Engineer: The target is the molybdopterin synthase catalytic subunit from Gammaproteobacteria: MANTAEVIISPQPFDLARMNQAIQESQGESGASVIFTGAVRVSDAEAGLTGMTLEHYPGMTEKQLAQIIGEAKKRWRLNKIYVAHRVGYLKPGEPIVFVGVSGLHRAESFSAAQFIMDYLKQKATFWKKEHYGDKEVWVEAKASDEKAAERWI

The starting design is a 77-residue minibinder: SSEAELEREQDARLRRFDGWSEDRKRHLTRPFRKLADEKLKTDIPESLKRRIREAIEELERTLGARALRVLMKLMMQ

In silico complex, binder last:
Amino acid sequence: MANTAEVIISPQPFDLARMNQAIQESQGESGASVIFTGAVRVSDAEAGLTGMTLEHYPGMTEKQLAQIIGEAKKRWRLNKIYVAHRVGYLKPGEPIVFVGVSGLHRAESFSAAQFIMDYLKQKATFWKKEHYGDKEVWVEAKASDEKAAERWI
Amino acid sequence: SSEAELEREQDARLRRFDGWSEDRKRHLTRPFRKLADEKLKTDIPESLKRRIREAIEELERTLGARALRVLMKLMMQ
């Protein structure tokens, strides 16, 4: 079974519909797909959050994600994996992350998506700055990603 | 070339890092410590592990962009 992967680290807003469509159009009549998306919560804006900035070291992030996707393909029988992560300035409501996985079986597709999200939550190196008007607060990515992931699952 | 563009983007990130206050640099090196620790758990040569340990310690001591570049090159091996 051939596996296909795509990784994008983007300073531009995502087109979630196109990304979802790419997963749904997987060759080989995949039996299951899993899509996870995360965004800057609007409720955080009600608490004063005016935006956030995500930074990363270009090249390294892409390589690490490609390695984790390759590991997922070794562990499970998958058709398509598509991972996008935003960098730069984001406003409340903007998408941060897309993880799409298709494969023959529901259990494997869920496992692979969870595996990739655990990497993004625990290990990926993003510097996160939260904006509250003129005030800026740097946040450790690990703590913020864990809280955000729990709210979106 | 896409390699030249990547190097320019990396250089821009290093210049941004170099321009940060010492307190901000210290806060933002913690993710790199975590990244180094995870790499050290993998099946890589002991000589590379030693170089990574030395590089992250140097980054933490100096908070300098040169040390960050060295660490990143080692991490990408």

What does the site look like?

Analyst: The binder's first helix lies against the target's Tyr57-Pro58-Gly59 loop. Its second covers the target's Trp127 and Trp138, both on strands, and its fourth meets target Met60. The structures, and whether an edit strengthens, weakens or preserves binding, are computed rather than measured.

Engineer: Is R13F in the binder harmful or helpful?

Analyst: Very helpful, the predictions say. On the first helix, Arg13 hydrogen-bonds to the target's His56 backbone and rests against its Pro58. Phenylalanine gives up that bond but contacts target Glu55, His56, Tyr57, Pro58 and Trp127, a ring-rich patch that probably suits an aromatic side chain. The edit is kept.

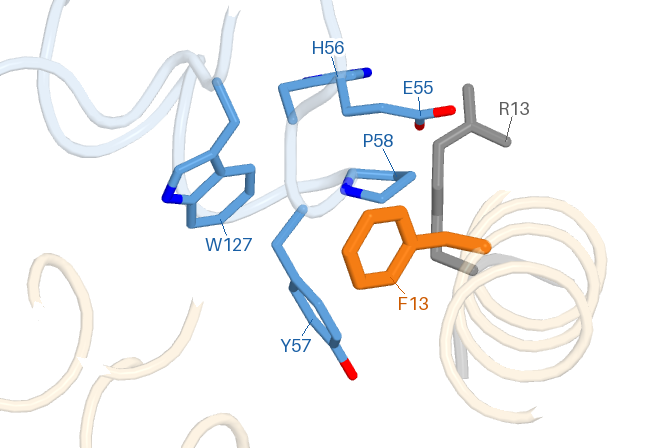
R13F, with the old side chain gray, the new one orange, and target Glu55, His56, Tyr57, Pro58 and Trp127 blue. In every panel, a dashed line is a polar contact in that particular model; the text goes by what most predictions agree on, which may be fewer bonds.

Engineer: Does Q10V push affinity up or down?

Analyst: Down, in the model. Binder Gln10 lies against target Tyr57 and Pro58 and hydrogen-bonds to the proline's backbone. Valine is shorter, cannot make that bond and only grazes Pro58, so glutamine stays.

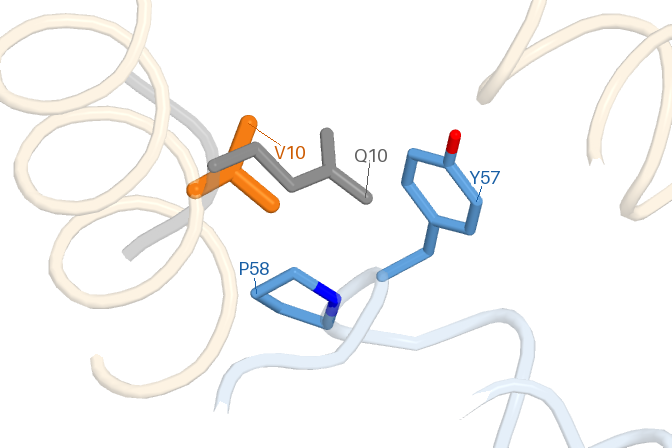
Q10V beside target Tyr57 and Pro58.

Engineer: Can the F13A variant out-bind the best design so far?

Analyst: No, it is predicted to fall far short. Of the target patch that phenylalanine covers, alanine reaches only Pro58. A methyl group is presumably too small to fill the space.

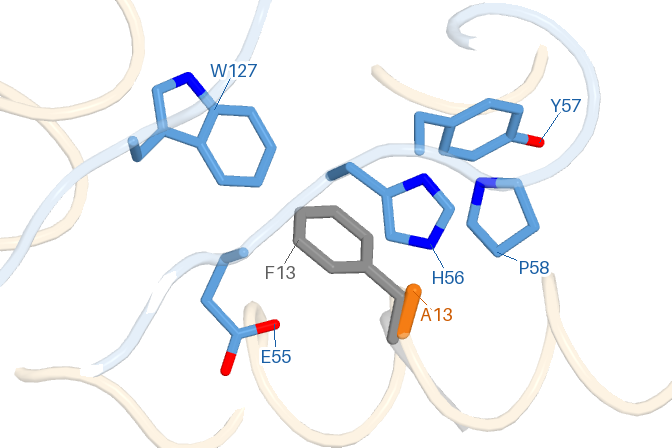
F13A with target Glu55, His56, Tyr57, Pro58 and Trp127.

Engineer: Should I expect S2W+H27V to boost binding?

Analyst: No, expect a decline. At the binder's tip, Trp2 leans on target Met1, where serine makes a backbone hydrogen bond. On the second helix, Val27 loses histidine's hydrogen bond to target Glu140 and finds no steady partner. That loss is a plausible cause, but the edits aren't separated.

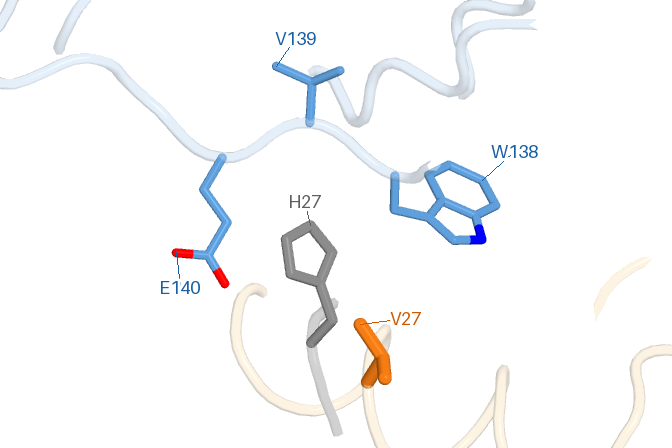
H27V near target Trp138, Val139 and Glu140.

Engineer: Is the H27W variant an improvement over the best design so far?

Analyst: Yes, a predicted improvement. Tryptophan keeps the hydrogen bond to target Glu140 and also reaches target Trp127 and Trp138, although binder Leu28 loses touch with the latter. The indole seems to combine histidine's hydrogen-bond donor with a broader aromatic face. H27W joins R13F.

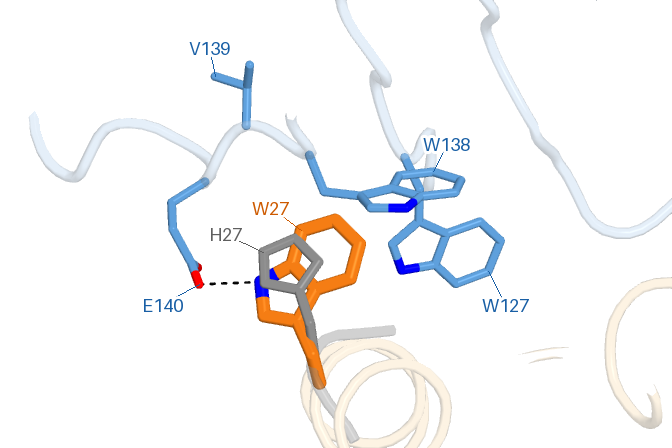
H27W with target Trp127, Trp138, Val139 and Glu140.

Engineer: Is E9I harmful or helpful?

Analyst: Harmful, by the prediction. Either side chain touches target Pro58, but the binder shifts. Its Gln10 and Leu14 leave target Tyr57, and its Phe13 leaves target His56. New contacts from the second and fourth helices apparently don't compensate.

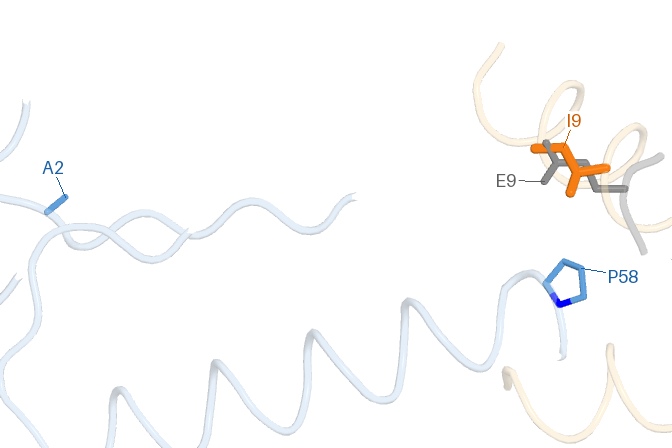
E9I beside target Ala2 and Pro58.

Engineer: I'd welcome your opinion on whether L14V moves affinity up or down.

Analyst: Down, as computed. Leu14, on the binder's first helix, sits against target Tyr57, while valine hardly reaches it. The shorter side chain probably leaves that ring less covered.

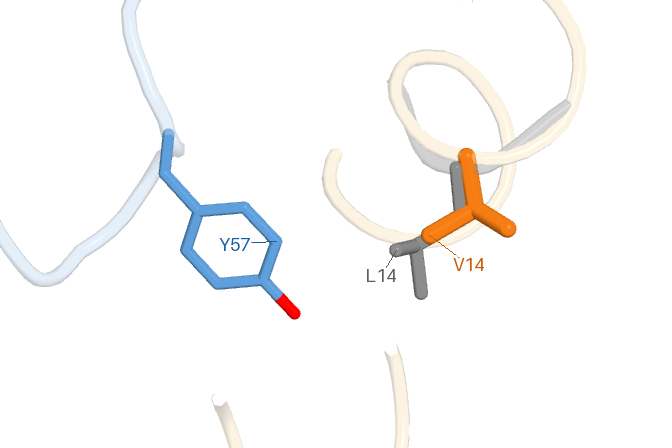
L14V beside target Tyr57.

Engineer: Can E9W beat the best design so far?

Analyst: No, its predicted binding is far weaker. Tryptophan keeps glutamate's contact with target Pro58 and adds target Pro11 and Val87. However, binder Gln10 and Phe13 lose target Tyr57, and Phe13 also loses target His56. The bulk may unseat its neighbors.

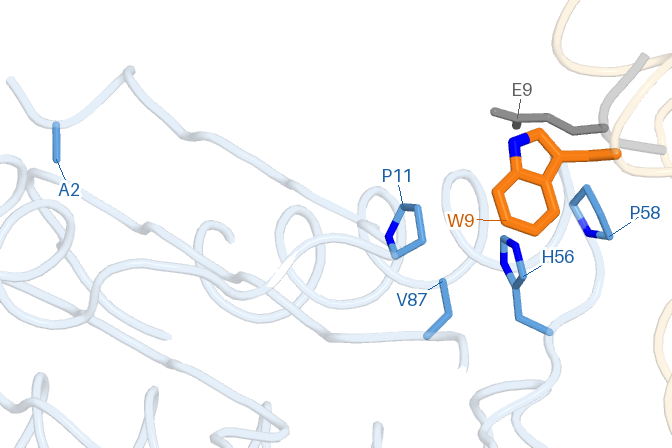
E9W among target Ala2, Pro11, His56, Pro58 and Val87.

Engineer: Should I expect a boost from F13I+L35P?

Analyst: No, expect a steep decline. Beforehand, binder Phe13 covers the ring-rich patch and binder Leu35 skims target Gln64 and Thr125. The variant cannot be placed reliably, so there are no new contacts to read. Losing the aromatic ring could hurt, as could a proline disrupting the second helix.

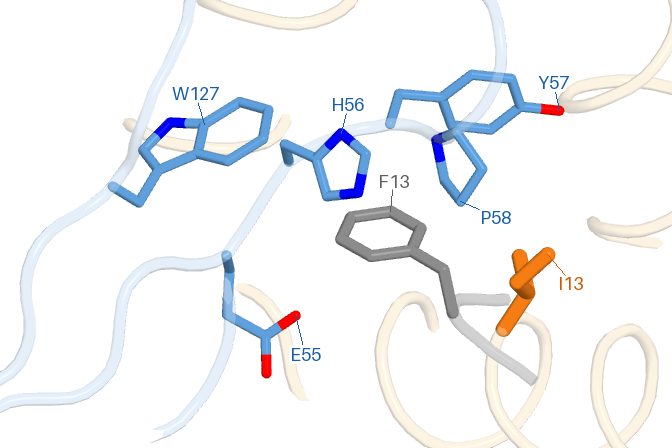
F13I laid onto the earlier design's pose, with target Glu55, His56, Tyr57, Pro58 and Trp127.

Engineer: Does F13N+R24V improve on the best design so far?

Analyst: No, it's modelled as a large step backward. Binder Asn13 hydrogen-bonds to the target's His56 backbone and still touches its Tyr57 and Pro58, but misses its Trp127, as binder Trp27 and Pro31 now do too. On the second helix, Val24 keeps arginine's contact with target Trp138 and adds target Trp152. This variant alone cannot apportion the blame.

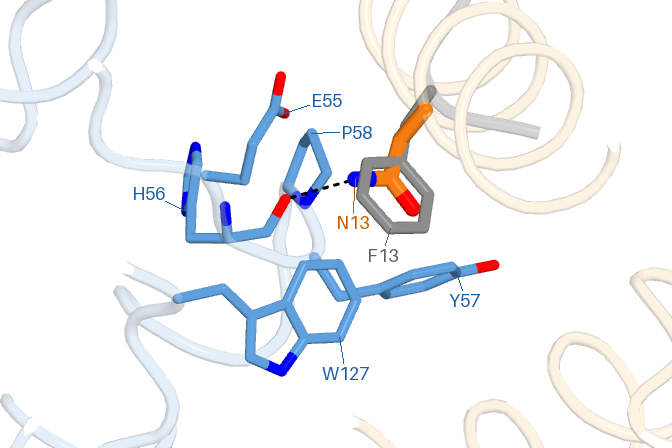
F13N with target Glu55, His56, Tyr57, Pro58 and Trp127.

Engineer: Does M75L harm or help?

Analyst: Neither, the model suggests. At this fourth-helix position, both side chains only brush target Met60 and Lys63, so a similar hydrophobic residue probably changes little. Methionine stays.

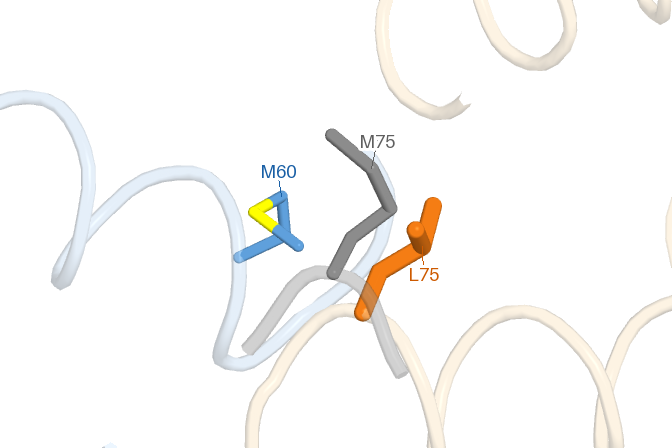
M75L near target Met60.

Engineer: Which way does L6Q+W20K push affinity?

Analyst: Down, according to the prediction. Binder Gln6 keeps leucine's contacts with target Pro58 and Gly59. In the loop after the binder's first helix, Trp20 lies against target Glu55 and Trp138, whereas lysine only grazes Trp138. Lost aromatic packing may be responsible, though neither edit is tested alone.

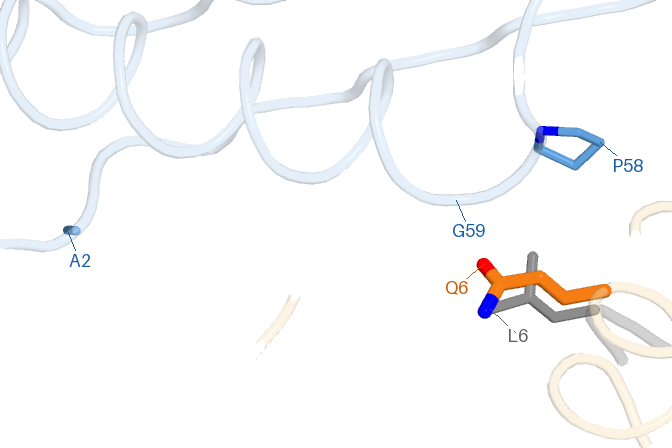
L6Q beside target Ala2, Pro58 and Gly59.

Engineer: Can F13N by itself out-bind the best design so far?

Analyst: No, it is expected to fall far short. No trustworthy placement emerges to compare with phenylalanine's broad packing. Still, this edit suffices for a large drop without R24V, suggesting that a small polar side chain suits the patch poorly.

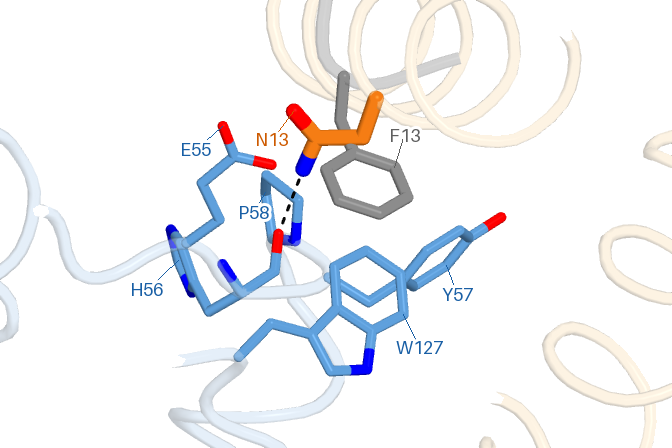
F13N alone, with target Glu55, His56, Tyr57, Pro58 and Trp127.

Engineer: Should I expect R24H to boost binding?

Analyst: No, expect essentially no change. Histidine touches target Trp138 as arginine does and adds a hydrogen bond to it, while binder Trp27 loses its bond to target Glu140. These may cancel, and the edit isn't kept.

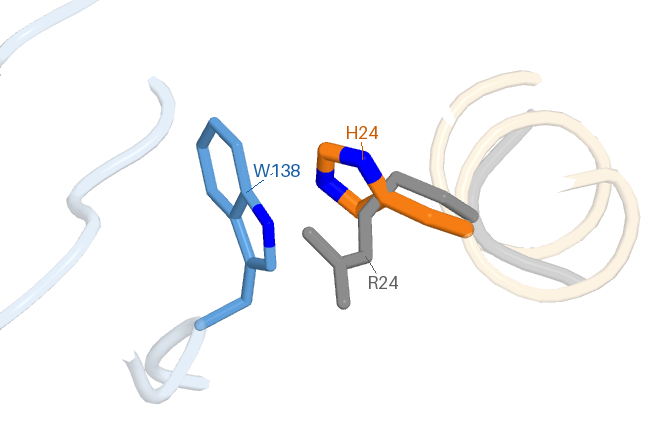
R24H beside target Trp138.

Engineer: Is L28M+P31Q an improvement over the best design so far?

Analyst: Yes, a computed improvement. Both second-helix positions keep touching target Trp127, though Gln31 lacks proline's contact with target Thr125. The binder shifts: its Leu35 gains target Tyr57 and Thr125, while its Gln10 and Phe13 give up some packing. Methionine's flexibility or a more regular helix without proline might help, but neither edit can be credited alone. Both carry forward.

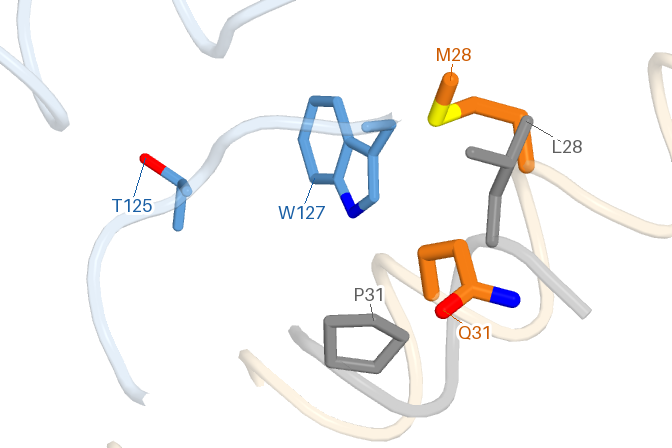
L28M+P31Q with target Thr125 and Trp127.

Engineer: Is R24D harmful or helpful?

Analyst: Helpful, going by the prediction. In the shifted pose, binder Arg24 forms a salt bridge with target Glu136 but sits close to the target's positive Lys129. Aspartate reverses this, pairing with Lys129 while lying near Glu136, and hydrogen-bonds to target Trp138. Binder Trp27 and Met28 also gain packing against target Glu140 and Trp138, respectively. Since one repulsion remains, the benefit may come from fit as much as charge. The edit is kept.

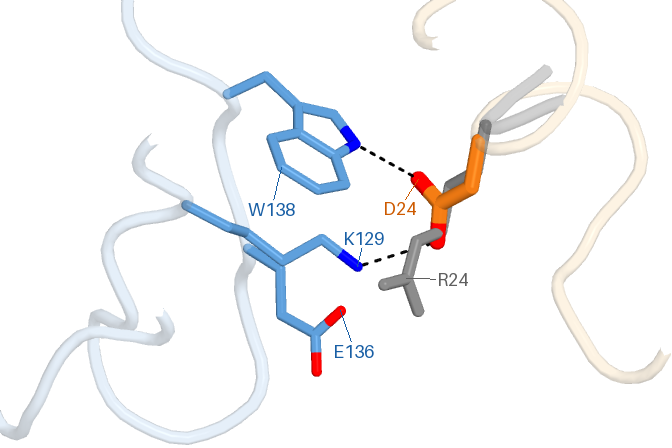
R24D with target Lys129, Glu136 and Trp138.

Engineer: Which design is best overall?

Analyst: R13F+R24D+H27W+L28M+P31Q, which has a confidently modelled interface and is predicted to bind far better than the start: SSEAELEREQDAFLRRFDGWSEDDKRWMTRQFRKLADEKLKTDIPESLKRRIREAIEELERTLGARALRVLMKLMMQ

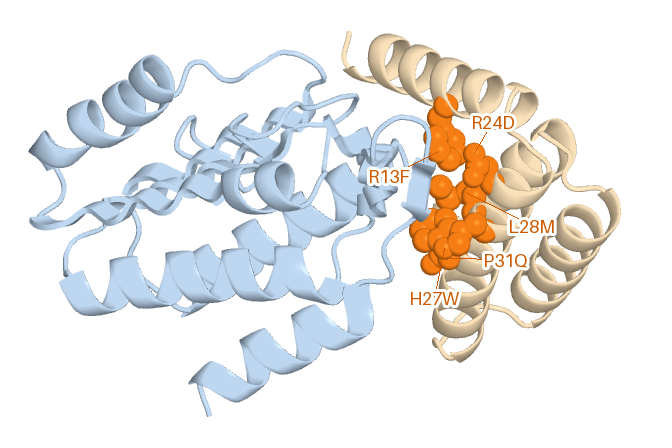
The whole final complex, with the target pale blue, the binder pale orange and side chains that differ from the start as orange spheres.

Engineer: What does this target want from a binder?

Analyst: The predictions favor covering its rings, supported by well-placed polar bonds. Around target Tyr57 and Pro58, they favor phenylalanine at binder position 13, even though it retains only the Pro58 contact in the final pose. They also favor binder Gln10 with its backbone hydrogen bond to the target, Leu14 over valine, and Glu9 over bulky hydrophobic residues.

Around target Trp127 and Trp138, they favor binder Trp27, which both packs and hydrogen-bonds, and Met28 with Gln31 as a pair. With that pair present, they prefer a short acidic side chain at binder position 24, facing target Lys129. Binder Leu6, Trp20, Phe32, Leu35, Met72 and Met76 supply further hydrophobic contact, and position 75 tolerates leucine.

They argue against small or polar residues at binder position 13 and shortening positions 10 or 14 to valine. Binder Val27, Lys20 and Pro35 also look unfavorable, but that evidence comes only from paired edits.